Client: How does a small protein cover a surface that mixes charged side chains, an exposed tryptophan and a strand with backbone hydrogen bonds to satisfy? My target is a HIT domain-containing protein from Alphaproteobacteria.

Target sequence: MIQSPNDFSLDPRLAGDTIPLGDFPLSRVLMMDECRYPWVILVPRRDRLIELTDLSEAETETLWGELRQTSAAIASLGTKLNVGALGNVVAQLHIHVIARTPGDPAWPGPVWGHSPRQPWPDAQARDARAAELRARLGLAAATK

Starting minibinder: MTPAEKYRKAERKYLPGAKNISLEIGDNSLLSDDFPIYIEFKKGGKYYELEITPDSIEVRELR

Structure prediction before any mutation:
């Protein structure tokens, strides 16, 4: 169930803005292509999920565990975490986990809605950050 | 009670039939005893905010 490509499809707008990191038991794990902030997105791999309440109780428990694991993995890349799910533009359920640092561009406010995304200008640097995040998340071993 | 357990308690009580659900979690969320968890939602044509802390689950209507 968890790994059926035909049962789950990532929204093209999320796919276009992100680098895939791998899969937790429930969620597809993505890095936002954004050079100013360490930024991970979890997308539960269930068809037609829009609202948090669309998850079963068991799926909810799994998602919160995956969010905690993600938070622990990236916390040291900043001094504060922002975790949120907004859904205003992309309806597919997805949850952001962002490591924040005093003086970062949106500080002290939220990243979402602050300014347009700034993609990595150097693909090698982008891919190196993705590899670092995979390692922190335990995904490099799981994918290969 | 963990943040996940508090969220589920609030979900069962307040979110049946809710739409446009958003989530925001406070400082160092999910790693510490730092709350709050904020949930905005629409229900019955009105918008609401839940504030979930270790000691309370409070709802208020937004404008």
């Amino acid at each position: 169930m968890i790994q059926s490509p035909n049962d789950f499809s990532l929204d093209p707008r999320l796919a276009g803005d992100t680098i895939p990191l791998g899969d937790f038991p429930l969620s597809r794990v993505l890095m936002m292509d954004e050079c100013r902030y360490p930024w991970v997105i979890l997308v539960p791999r269930r068809d037609r999920l829009i609202e948090l309440t669309d998850l079963s109780e068991a799926e909810t428990e799994t998602l919160w565990g995956e969010l905690r694991q993600t938070s622990a993995a990236i916390a040291s890349l900043g001094t504060k975490l922002n975790v949120g799910a907004l859904g205003n533009v992309v309806a597919q359920l997805h949850i952001h986990v962002i490591a924040r640092t005093p003086g970062d561009p949106a500080w002290p406010g939220p990243v979402w809605g602050h300014s347009p995304r700034q993609p990595w200008p150097d693909a090698q640097a982008r891919d190196a950050r993705a590899a670092e995040l995979r390692a922190r998340l335990g995904l490099a071993a799981a994918t290969k | 009670m963990t943040p996940a357990e508090k969220y589920r308690k609030a979900e069962r009580k307040y979110l049946p039939g809710a739409k446009n659900i958003s989530l925001e979690i406070g400082d160092n969320s999910l790693l510490s005893d730092d709350f709050p968890i904020y949930i905005e939602f629409k229900k019955g044509g009105k918008y609401y905010e839940l504030e979930i802390t270790p000691d309370s689950i409070e709802v208020r209507e937004l404008r």

Consultant: All structures and binding effects here are computed, not measured in a laboratory. The binder's first helix lies against target T53, E57, T60, E61 and W64, its first strand pairs with target V83 and A85, and the following loop reaches target R68. Swaps are always in the binder, and each mutant is built on the reference, the best design so far.

Client: Is L23M likely to harm binding?

Consultant: No, it likely helps. Methionine keeps this strand position's packing on target L52 and backbone bond to A85, and also reaches W64, perhaps through its length and flexibility. Binder L31 and D33 gain polar contacts with target R68. This becomes the reference.

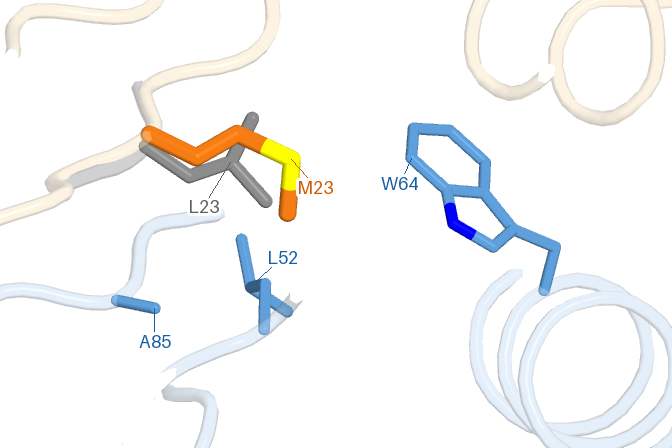
L23M beside target L52, W64 and A85, with the old side chain gray, the new one orange and target residues blue. Throughout, dashed lines are the polar contacts of just the one model drawn; the text counts only contacts that most of the models share.

Client: True or false: A4Y with I21W changes predicted binding very little.

Consultant: False; it deteriorates sharply, and the binder cannot be placed reliably. Binder A4 sits against target W64, and I21 against E51 and T53. Either aromatic replacement may be too bulky.

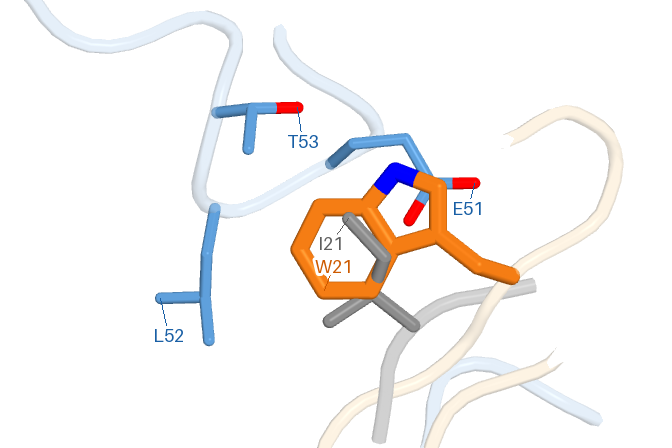
I21W, overlaid on the earlier pose, near target E51, L52 and T53.

Client: Does L30M make the binder less effective?

Consultant: Yes, in the prediction. Either residue in this loop touches target W64 and L67 and bonds to R68 through its backbone, so the contacts leave the decline unexplained.

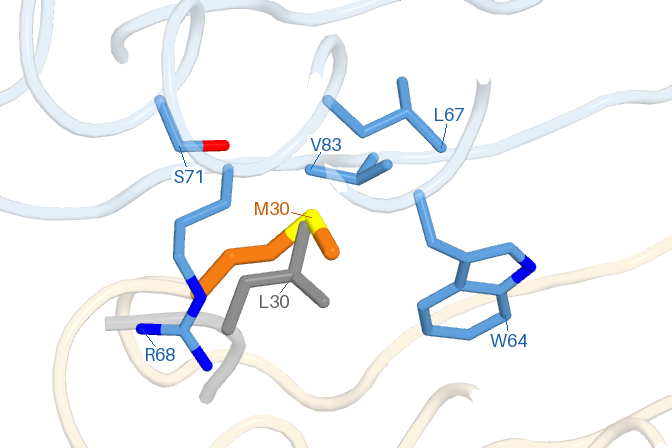
L30M with target W64, L67, R68, S71 and V83.

Client: Is K19L likely to hurt?

Consultant: Yes, it likely does. Both loop side chains only graze target E51, but lysine's charge may suit that acidic neighbor. Binder D33 also loses its salt bridge to target R68.

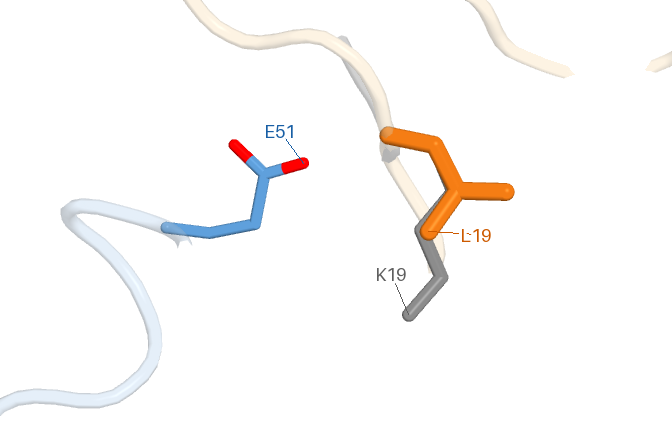
K19L near target E51.

Client: True or false: R8L, E11L and M23F together make little difference.

Consultant: False; predicted binding falls steeply. In the binder's helix, L8 adds contact with target E61, while L11 lets go of T53. F23 leaves target W64 for G84, A85 and I95. Losing the tryptophan contact may matter, but no swap is isolated.

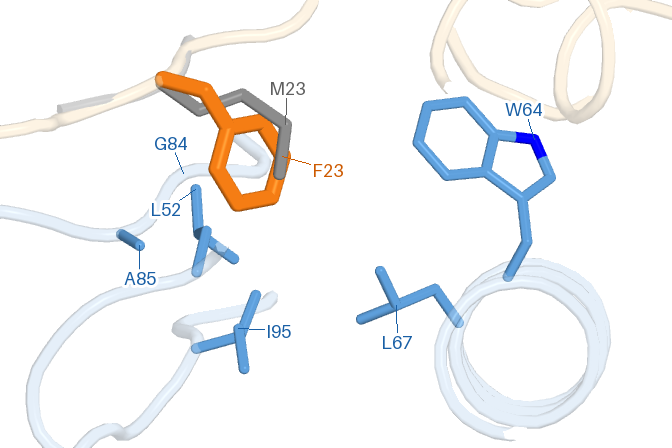
M23F among target L52, W64, L67, G84, A85 and I95.

Client: Do M23S, D27W and D33P make it less effective?

Consultant: Yes, far less by prediction, with no dependable binding position. They remove the methionine against target L52 and W64, and the loop acids beside K80 and R68. Any of those losses could contribute.

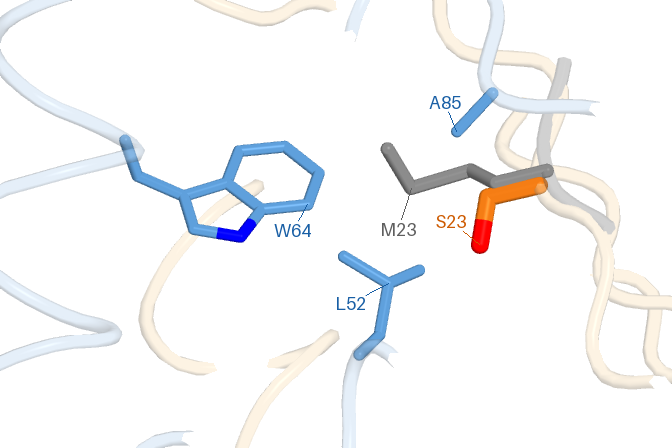
M23S, overlaid on the earlier pose, near target L52, W64 and A85.

Client: Is R8E likely to be harmful?

Consultant: Yes, likely harmful. Arginine rests on target E57 and T60; glutamate keeps only T60 and sits near E61, where like charges probably repel. The bonds from binder L31 and D33 to target R68 also disappear.

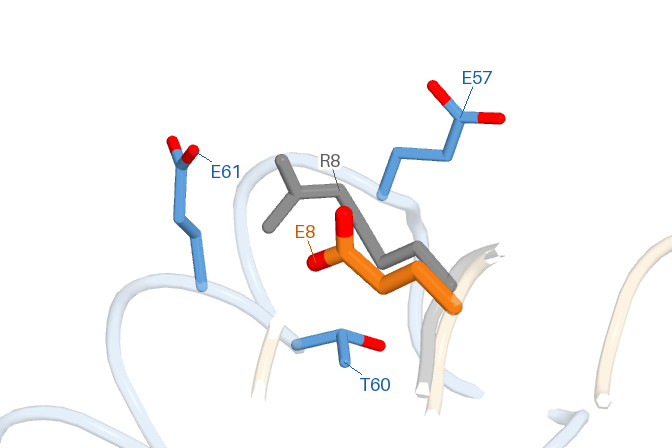
R8E facing target E57, T60 and E61.

Client: True or false: R8Q changes predicted binding very little.

Consultant: True. Glutamine keeps target T60 and hydrogen-bonds to the backbone of E57, suggesting that positive charge is optional here. The reference stays.

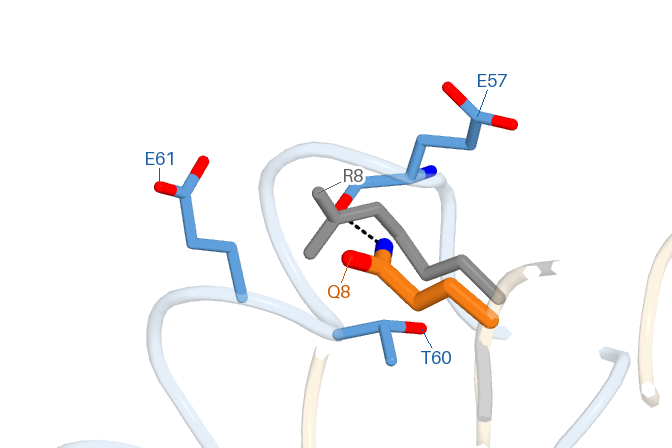
R8Q facing target E57, T60 and E61.

Client: Does A4V weaken the binder?

Consultant: Yes, in the model. Valine retains target W64 and adds E61, but its branched side chain may crowd the interface or suit the helix less well than alanine.

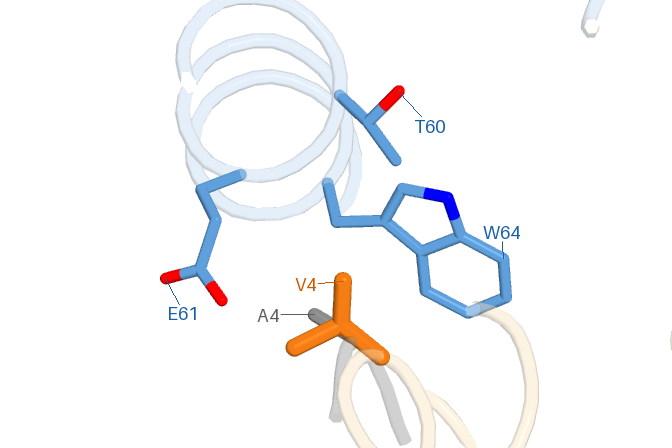
A4V beside target T60, E61 and W64.

Client: Are M1R, R8L and S22E together likely to do harm?

Consultant: No, they are likely beneficial. Binder E22 keeps serine's contact with target L86 and adds a hydrogen bond to N88. L8 extends its packing from target E57 and T60 to E61, while position 1 stays unengaged. Binder L30 loses its hold on target W64, L67 and R68, and E11 now sits near the like-charged E57. All three swaps enter the reference, with no way to divide the credit.

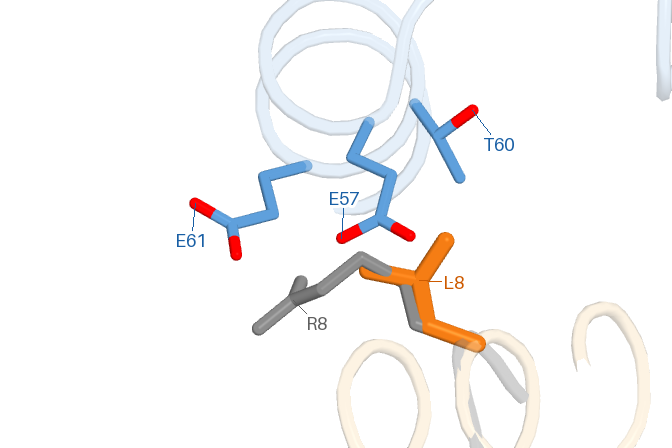
R8L against target E57, T60 and E61.

Client: True or false: N20H with I37K has little effect.

Consultant: False; predicted binding is much poorer and the placement uncertain. Binder N20 bonds through its backbone to target E51, and I37, on the second strand, touches W64. Putting a charge in that hydrophobic spot may be costly, though histidine could also disturb its loop.

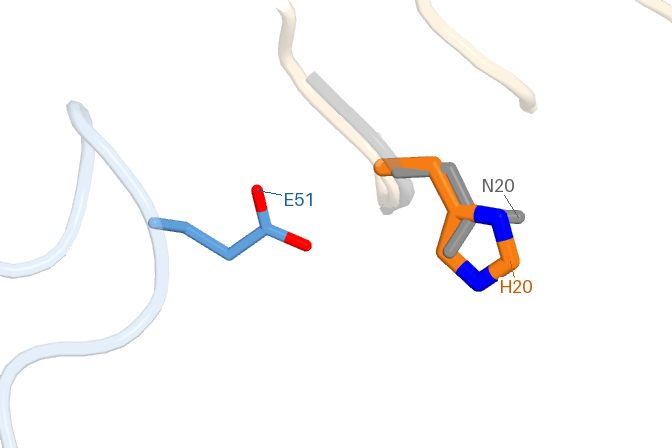
N20H, overlaid on the earlier pose, near target E51.

Client: Does I25R make the binder less effective?

Consultant: Yes, the predicted loss is large. Arginine still touches target W64 but gives up both the packing and the backbone pairing with V83. A long, charged side chain apparently fits poorly at this hydrophobic strand position.

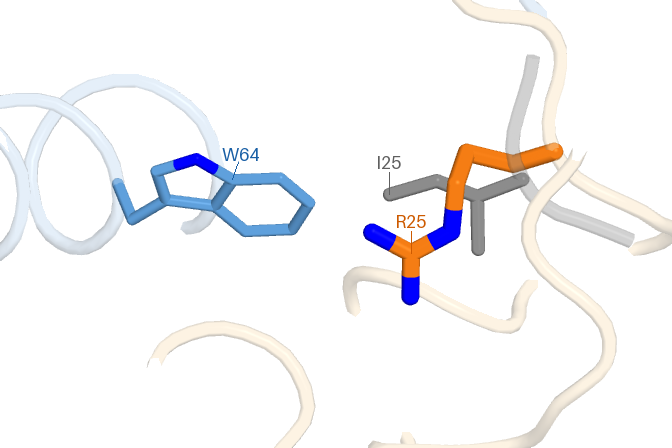
I25R near target W64, with the old binder overlaid on the new pose.

Client: Are P3Q, Y7H and I21V likely to be harmful?

Consultant: Yes, likely very harmful, and no trustworthy complex emerges. Binder P3 and Y7 cover target W64, Y7 also meets T60, and I21 rests on E51 and T53. Together the swaps probably thin out that nonpolar cover.

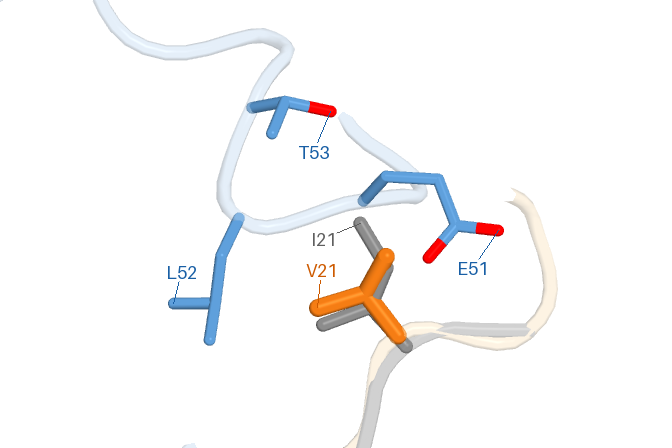
I21V, overlaid on the earlier pose, near target E51, L52 and T53.

Client: True or false: K13E barely changes predicted binding.

Consultant: True. Neither residue at this helix position makes lasting contact with the target, which may be why charge reversal is tolerated. The reference keeps K13.

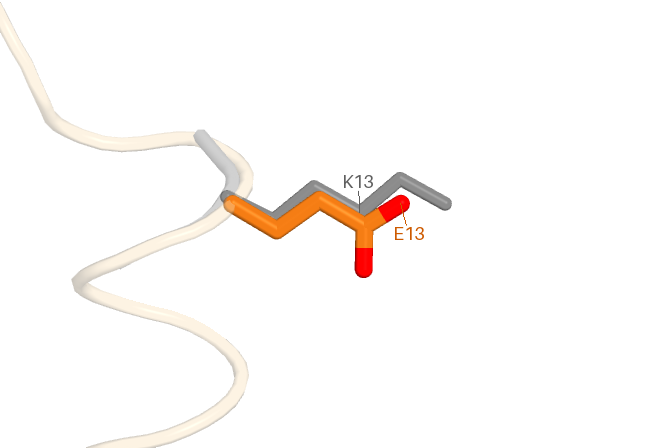
K13E, with no target residue close enough to draw.

Client: Does L30M with P36V make it less effective?

Consultant: No, it is predicted to be more effective, and both swaps join the reference. Binder L30 now only brushes target K80, whereas M30 settles against W64, L67, R68, S71 and V83, with a backbone bond to R68. Binder N28 gains a bond to the backbone of target L81, and L31 meets S71. Position 36 stays off the target. Since L30M alone fares worse in the earlier reference, its value may depend on V36 or the intervening swaps.

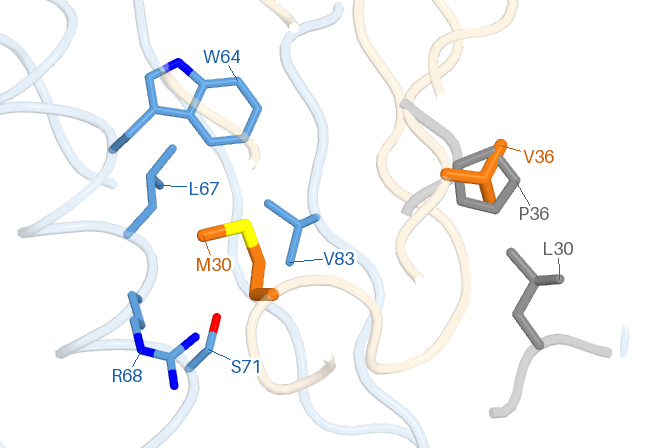
L30M and P36V, with target W64, L67, R68, S71 and V83 and the old binder overlaid on the new pose.

Client: Is P3K likely to hurt binding?

Consultant: Yes, it likely hurts. Lysine keeps proline's contact with target W64 but brings positive charge near R68, a plausible repulsion. Binder N28 also loses its bond to target L81.

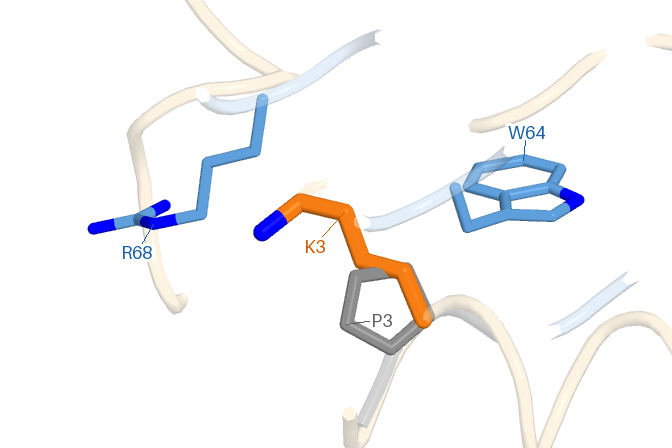
P3K beside target W64 and R68.

Client: True or false: E11S, L15F and L31N change little.

Consultant: False; predicted binding deteriorates. Binder S11 escapes the like charge of target E57 but loses T53, which F15 still touches. N31 trades packing on target S71 and A72 for contact and a hydrogen bond with R68. The lost packing may outweigh these gains.

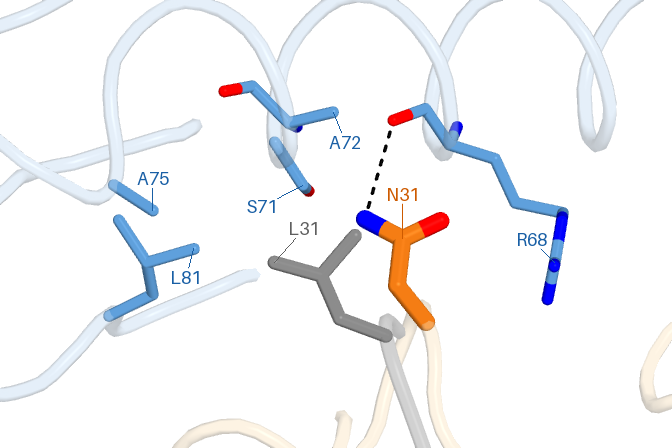
L31N near target R68, S71, A72, A75 and L81.

Client: Which design is best overall, and what does this target want?

Consultant: The one carrying M1R, R8L, S22E, L23M, L30M and P36V. It is predicted to bind far better than the start, with a confidently modelled interface.

Final sequence: RTPAEKYLKAERKYLPGAKNIEMEIGDNSMLSDDFVIYIEFKKGGKYYELEITPDSIEVRELR

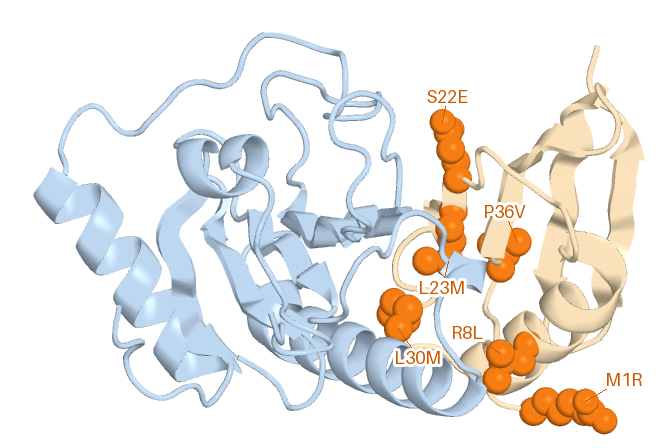
The final complex, with target pale blue, binder pale orange and side chains changed from the start as orange spheres.

Consultant: The predictions favor surrounding target W64 with largely nonpolar side chains: binder P3, a small A4, Y7, M23, I25, I37 and, in the final setting, M30. They favor preserving the backbone pairing of binder M23 and I25 with target A85 and V83, with methionine at 23 and isoleucine at 25 having the clearest support.

Around that core, the preferred design keeps binder I21 against target E51 and T53, L31 on S71 and A72, E22 bonding to N88, and salt bridges from D27 to K80 and R12 to E57, though none is tested alone. Binder position 8 appears to accept neutral or positive side chains.

The predictions discourage an acid at binder position 8, lysine at 3, arginine at 25, extra bulk at 4 and leucine in place of K19.